# Nanobody design against a tetratricopeptide repeat protein

The target was a tetratricopeptide repeat protein from Oscillatoriophycideae.

Target sequence: MAACNNAETLAPNDLNIKDSRGLVRALTGDNKGAIEDFQAFIQGTNNREAEERRQSWINDLENNQNPFTSEELDKLKKESESN

Starting nanobody, numbered sequentially along the chain: DVQLVESGGGLVQAGGSLRVSCAASGRTSSLYAMGWFRQAPGKEREFVAAIELSGGGTYYADSVKGRFTISRDSAKNTVYLQMNSLKPEDTAVYYCAATTEDDIAGFLLGLGDYYWGQGTQVTVSS

Predicted structure:
């Protein structure tokens, strides 16, 4: 087994979408797994905006809605640019 | 620098098949993943399929699972998307993308500064 799957990598802080297993799961049709990962993230963070964002994504996934609209992606991109 | 050239797009009847390809040239040894995105008129660009160039991990949007297959020819730095059981909803410009970043989630979201092809039109008529 040669390949390393980055879906299990430790997620950095609340605005970093890299290596997030929940994001990959949401984008590949595993909504239940994505919701579980986002809920775990919420319980492990103290950042109110990160909690609200993941909760919004969970709500969309529960209603079979795509949380990653152009508007949401623009927000994520602008927040990463504060780097 | 990396250049991506798509080919293979065209017009096909619903239920038919089409294969698109993306040839990468330039400094390709640094590439981590390649993939396909699509954008229909009036809709947002969406992830379709991706492949990790080390280890061969593959990822598919739910809407194409079981119908589309991504593969690569490592000798040619070329990635293919075999599209079977095509539906009118698959009509879009298909873009090849490539990343040097070890961040598959970001790539599937399309958030980074990736290499992009100019796109190839796929039209599925009923």

All structures and binding outcomes here were predicted by computation, and none came from an assay.

## CDR1, CDR2 and the edge of the interface

The first design changed the binder's CDR2 by S54E, which was predicted to be harmless. Neither serine nor the longer, charged glutamate made steady contact with the target, which probably explained the indifference. Elsewhere, binder Glu44 gained a hydrogen bond to target Ser70, and binder Tyr59 lost contact with target Thr28. The starting nanobody remained the parent, the best design so far and the basis for the next.

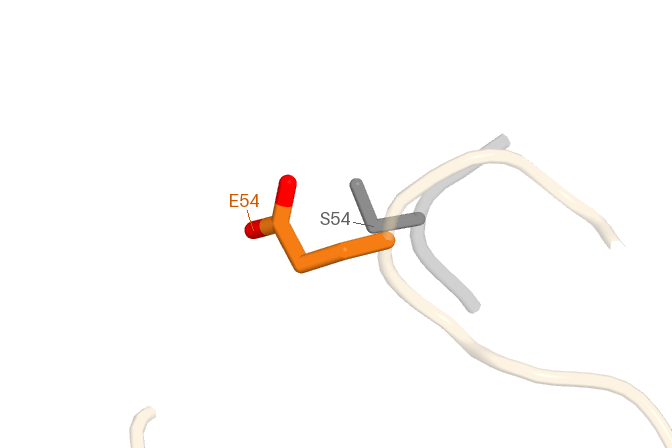
S54E, with no target residue near enough to draw; close-ups show the old side chain in gray, the new one in orange and target residues in blue. Here and below, any dashes link polar atoms that lie close in one sampled model; the text follows the consensus of the predictions, so the two can differ.

Y32K, in CDR1, was predicted to be tolerated. Neither the aromatic ring nor the positively charged lysine engaged the target consistently. The contact between binder Tyr59 and target Thr28 disappeared again at no evident cost, and the parent was retained.

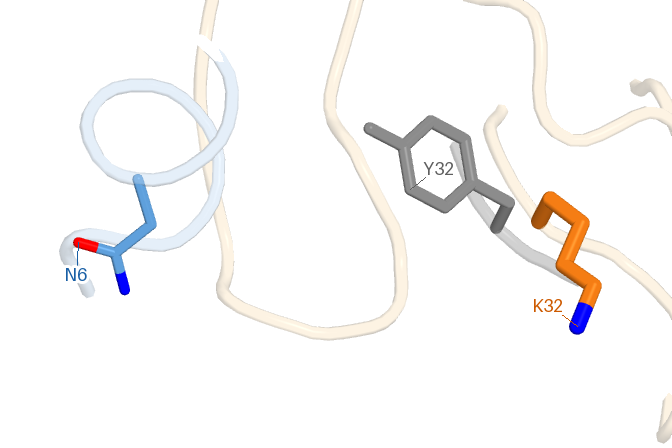
Y32K, shown with target Asn6.

Combining Y32Q in CDR1, Y59M in CDR2 and D113N in CDR3 gave a much poorer predicted binder. It could not be placed reliably on the target and was dropped. Of the replaced residues, only Tyr59 had made steady contacts, lying against target Val24 and Thr28. Exchanging its broad ring for a flexible methionine may have removed useful support, but that change was never tested alone.

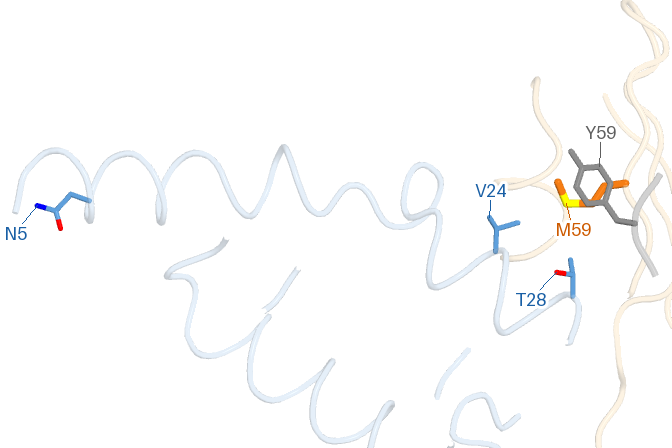
Y59M, with target Asn5, Val24 and Thr28.

## CDR1 and the first half of CDR3

The single CDR3 change I104Y was expected to hurt badly. In the parent, Ile104 only grazed target Val24, yet with tyrosine there no dependable binding arrangement emerged. So faint a contact did not explain the loss. Possibly the larger ring lacked room or disturbed the loop's shape, and isoleucine was kept.

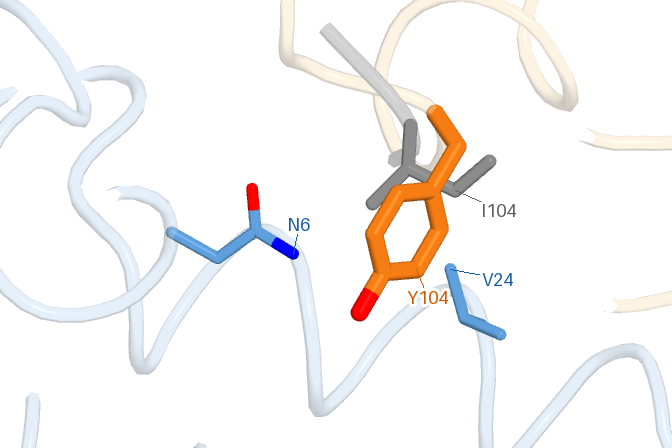
I104Y, near target Asn6 and Val24.

The next design carried D102V, A105T and L108I, all in CDR3, and the predicted effect was strongly negative. Its position on the target was uncertain, and it was discarded. In the parent, Asp102 had no steady partner, while Ala105 rested against target Leu23 and Leu108 against target Leu27. Each new side chain branched close to the backbone, which might have crowded this hydrophobic patch or strained the loop, though the individual effects could not be separated.

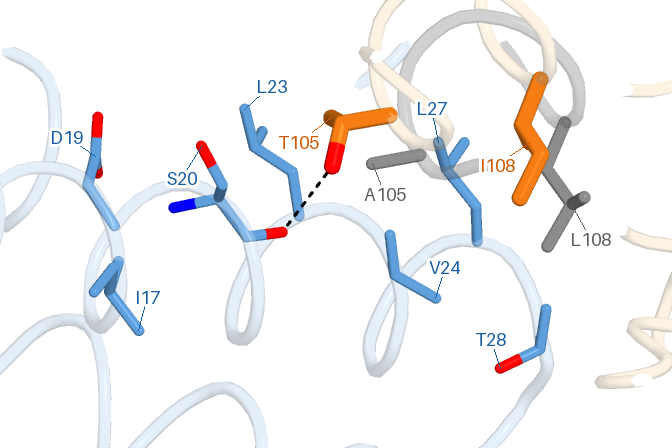
A105T and L108I, with target residues including Ser20, Leu23, Val24 and Leu27.

D102Y, made alone, was predicted to be harmless. Like aspartate, tyrosine found no lasting partner, and only the contact of binder Tyr59 with target Thr28 was lost. The parent stayed the same. Position 102 apparently did not need a negative charge, which suggested that the previous design had suffered for another reason.

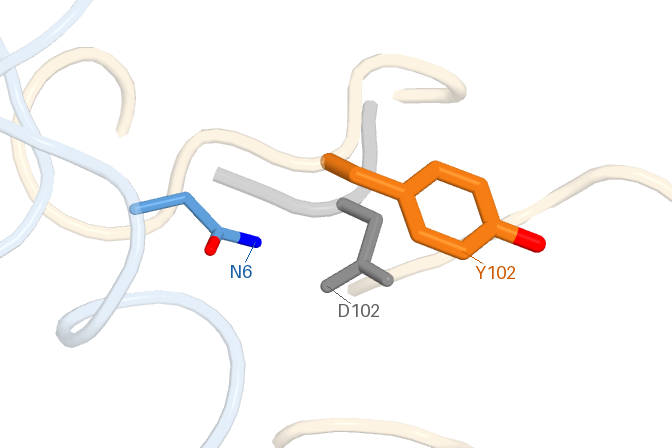
D102Y, shown with target Asn6.

Back in CDR1, Y32I had a neutral predicted effect and was not carried forward. Isoleucine did not settle against the target, and binder Tyr59 once more let go of target Thr28. Aromatic, charged and aliphatic side chains had now fared alike at position 32, as expected for a site outside the binding surface.

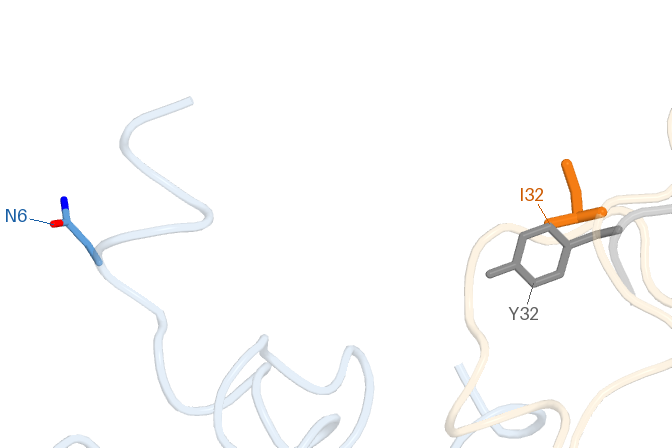
Y32I, shown with target Asn6.

Together, Y32R in CDR1, G55D in CDR2 and D103S in CDR3 were predicted to be tolerated. Positions 32 and 55 stayed uninvolved. Where Asp103 had leaned on target Lys18, the smaller serine formed a hydrogen bond to that residue's backbone.

The nanobody also shifted on the target. Its Glu101 formed a salt bridge with target Lys18, while target Thr28 gained a contact with binder Phe47 and a backbone-to-backbone hydrogen bond with binder Asp62. In exchange, Thr28 lost its contacts with binder Tyr59 and Lys65, including the lysine's hydrogen bond. The gains and losses seemed to cancel, and the parent was kept.

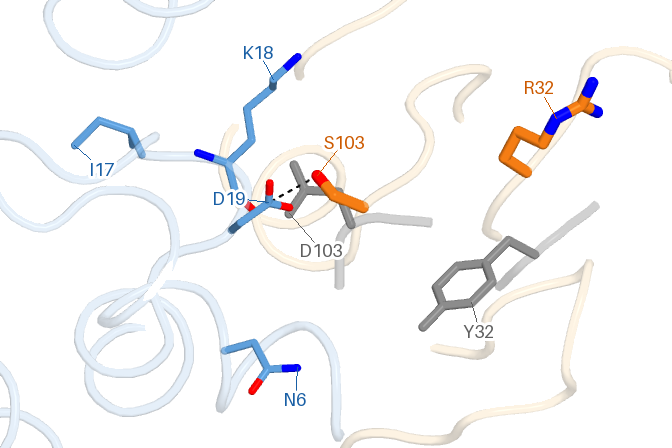
D103S and Y32R, with target Asn6, Ile17, Lys18 and Asp19.

## CDR3 opposite the target's helices

A design with Y59W in CDR2 and L109F and L111D in CDR3 was predicted to be very damaging. It yielded no trustworthy model of the complex and was set aside. In the parent, Leu109 nestled among target Leu23, Leu27, Phe68 and Leu73, and Leu111 lay against target Leu76 and Lys77. Phenylalanine may have been too bulky for the first site, and aspartate too polar for the second despite the nearby lysine. The larger ring at binder position 59, opposite target Val24 and Thr28, could also have contributed.

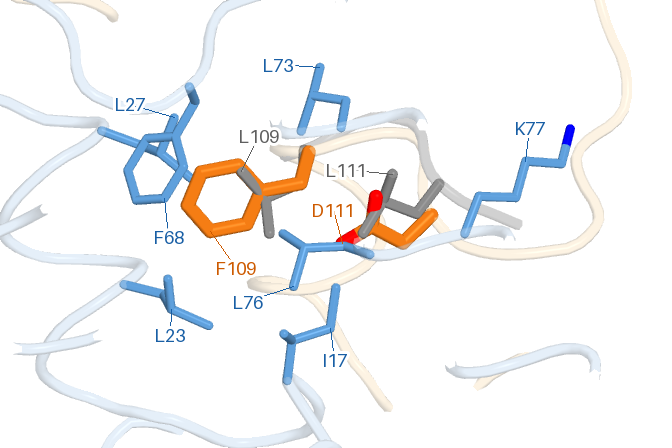
L109F and L111D, overlaid on the parent's pose, with target residues including Leu23, Phe68, Leu76 and Lys77.

L109I on its own made a poorer predicted binder. Isoleucine still reached target Leu27, Phe68 and Leu73 but no longer touched Leu23, and a new hydrogen bond from binder Glu44 to target Ser70 did not compensate. The change preserved size and hydrophobicity while moving a branch, so this site appeared to select for shape as well. Leucine was retained.

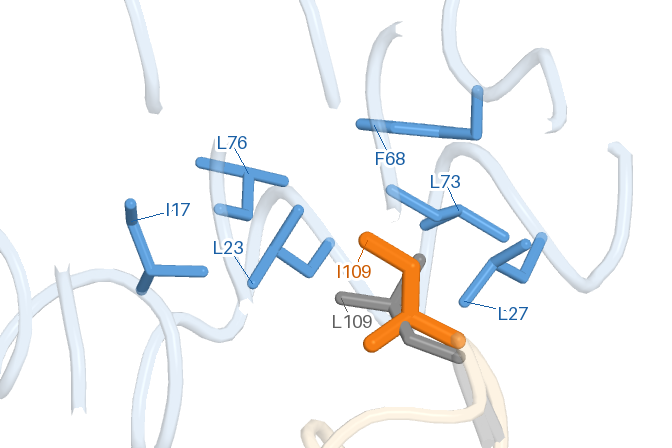
L109I, among target Ile17, Leu23, Leu27, Phe68, Leu73 and Leu76.

E52T in CDR2, joined by L109E and L111I, was expected to hurt severely. The design had no convincing placement on the target and went no further. Binder Glu52 had made no steady contact, whereas both leucines had. Putting a charged glutamate into the hydrophobic cluster around position 109 was a likely cause, given the cost of removing a charge from water, although the other changes could not be excluded.

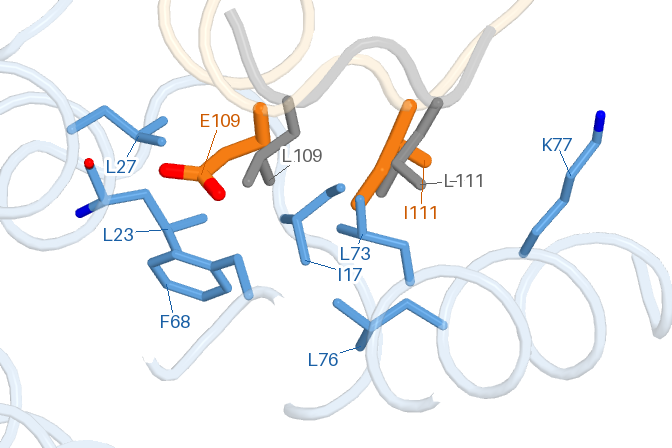
L109E and L111I, superimposed on the parent's pose, with target residues including Leu27, Phe68, Leu73 and Leu76.

## Positions along the CDR3 loop

A33G in CDR1, with G106Y and Y114I in CDR3, was predicted to be advantageous. Positions 33 and 114 had no steady target contact before or after. Tyr106 lightly brushed target Ser80, where glycine had had no partner, and binder Tyr59 lost its contact with target Thr28. These small differences did not account for the gain. An altered loop conformation was possible, but no single change could be credited. The design became the parent, carrying all three changes forward.

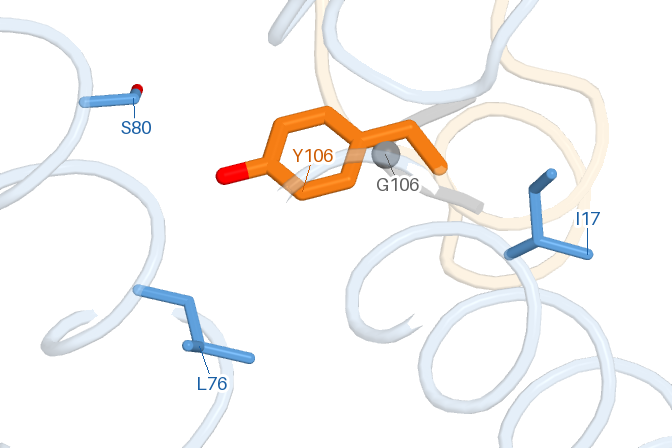
G106Y, with target Ile17, Leu76 and Ser80.

On this new parent, L111A was predicted to be harmful. Binder Leu111 had by now settled against target Leu73 and Leu76, and alanine kept neither contact. Its methyl group was presumably too short to cover that nonpolar stretch of helix, so leucine stayed.

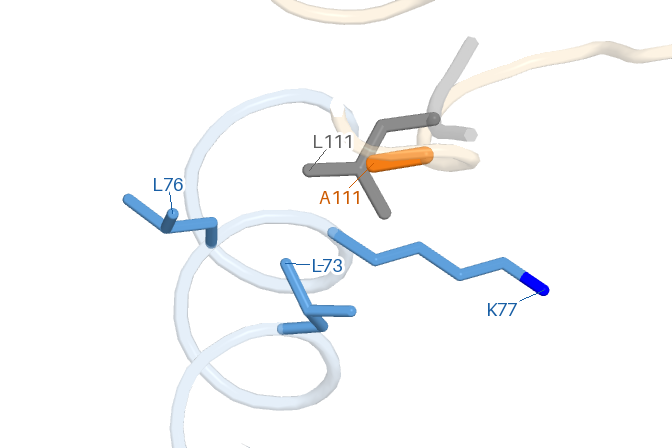
L111A, facing target Leu73, Leu76 and Lys77.

The combination of L108G, L109P and L111V had a strongly negative predicted effect. No bound arrangement could be assigned with confidence, and the parent was kept. The replaced leucines had jointly covered target Leu23, Val24, Leu27, Phe68, Leu73 and Leu76. The smaller residues probably gave up much of that coverage, while glycine's flexibility and proline's rigidity may also have reshaped the loop.

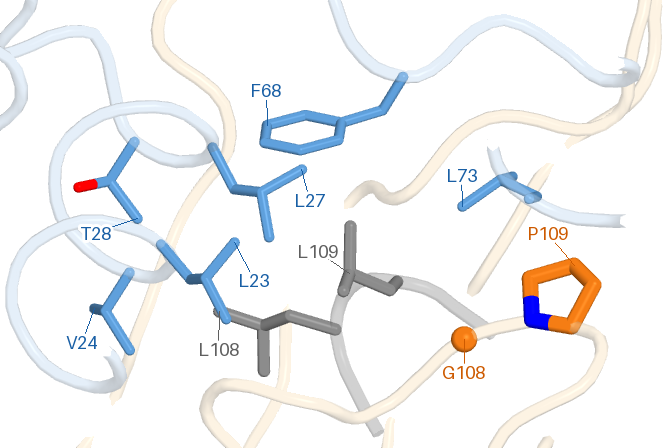
L109P and L108G, laid onto the parent's pose, with target residues including Leu23, Val24, Leu27 and Phe68.

G112L, further along CDR3, produced a better predicted binder. Neither glycine nor leucine held a contact with the target at this position, but binder Tyr106 now sat against target Leu23. The benefit therefore seemed indirect: replacing a flexible glycine may have steadied the loop in a shape that brought the tyrosine onto the hydrophobic surface. This design became the parent.

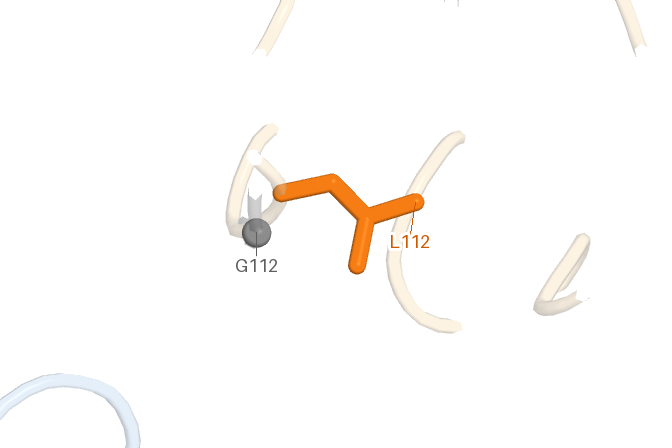
G112L, with no target residue close enough to be shown.

The next change, A105S, was expected to hurt. Serine touched target Ser20 and Leu23 just as alanine had, so the contacts alone offered no explanation. One possibility was that its hydroxyl became partly buried beside the target leucine without a compensating hydrogen bond. Alanine was retained.

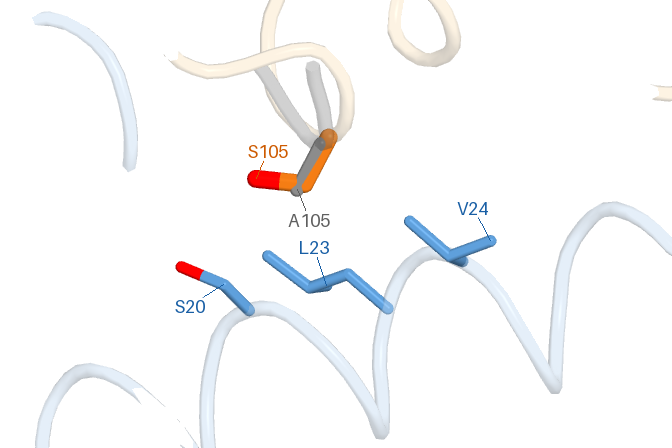
A105S, beside target Ser20, Leu23 and Val24.

L108P was predicted to be highly damaging. The parent's Leu108 lay against target Leu27, whereas the proline design could not be positioned with any certainty and was dropped. Proline may have both shortened the hydrophobic reach and bent the backbone next to binder Leu109.

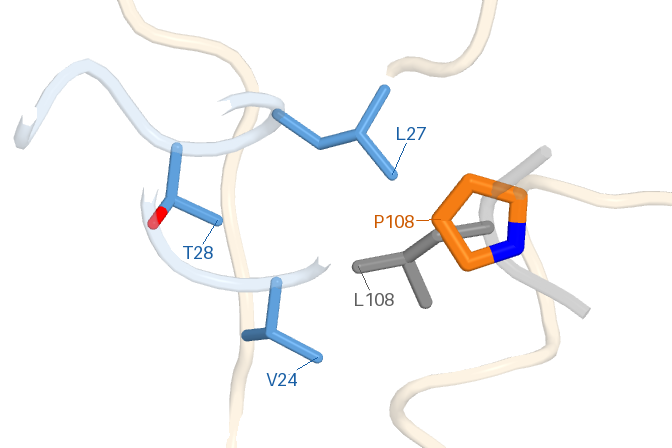
L108P, overlaid on the parent's pose, with target Val24, Leu27 and Thr28.

## The interface as a whole

The best design overall carried A33G, G106Y, G112L and Y114I. It was a far better predicted binder than the starting nanobody, although confidence in its modelled interface was only moderate.

Final sequence: DVQLVESGGGLVQAGGSLRVSCAASGRTSSLYGMGWFRQAPGKEREFVAAIELSGGGTYYADSVKGRFTISRDSAKNTVYLQMNSLKPEDTAVYYCAATTEDDIAYFLLGLLDIYWGQGTQVTVSS

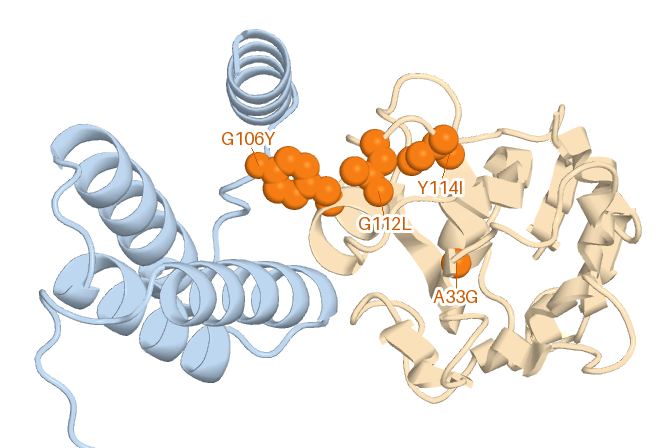
The whole final complex, with the target in pale blue, the binder in pale orange and side chains that differ from the start as orange spheres.

The predictions favored a hydrophobic CDR3 fitted to the target's leucine-rich helices. At its center, binder Leu109 met target Leu23, Leu27, Phe68 and Leu73, and even isoleucine served less well. Binder Leu108 covered target Leu27, while position 111 seemed to need leucine's reach toward target Leu73 and Leu76. At binder position 105, against target Ser20 and Leu23, small nonpolar alanine was preferred to serine.

Around this core, binder Tyr106 met target Leu23, and binder Tyr59 met target Val24. The framework's Glu44, Asp62 and Lys65 contacted target Ser70, Gly29 and Thr28 respectively, but were never changed. Single changes at binder positions 32, 54 and 102 made little difference.

The predictions argued against tyrosine at 104, proline at 108 and shortening Leu111, and less directly against charges at 109 or 111. Both improving designs replaced a CDR3 glycine with a larger residue, though only G112L was tested alone. Overall, the predictions favored leaving the binder's Ile104, Ala105, Leu108, Leu109 and Leu111 intact and adjusting the loop around them.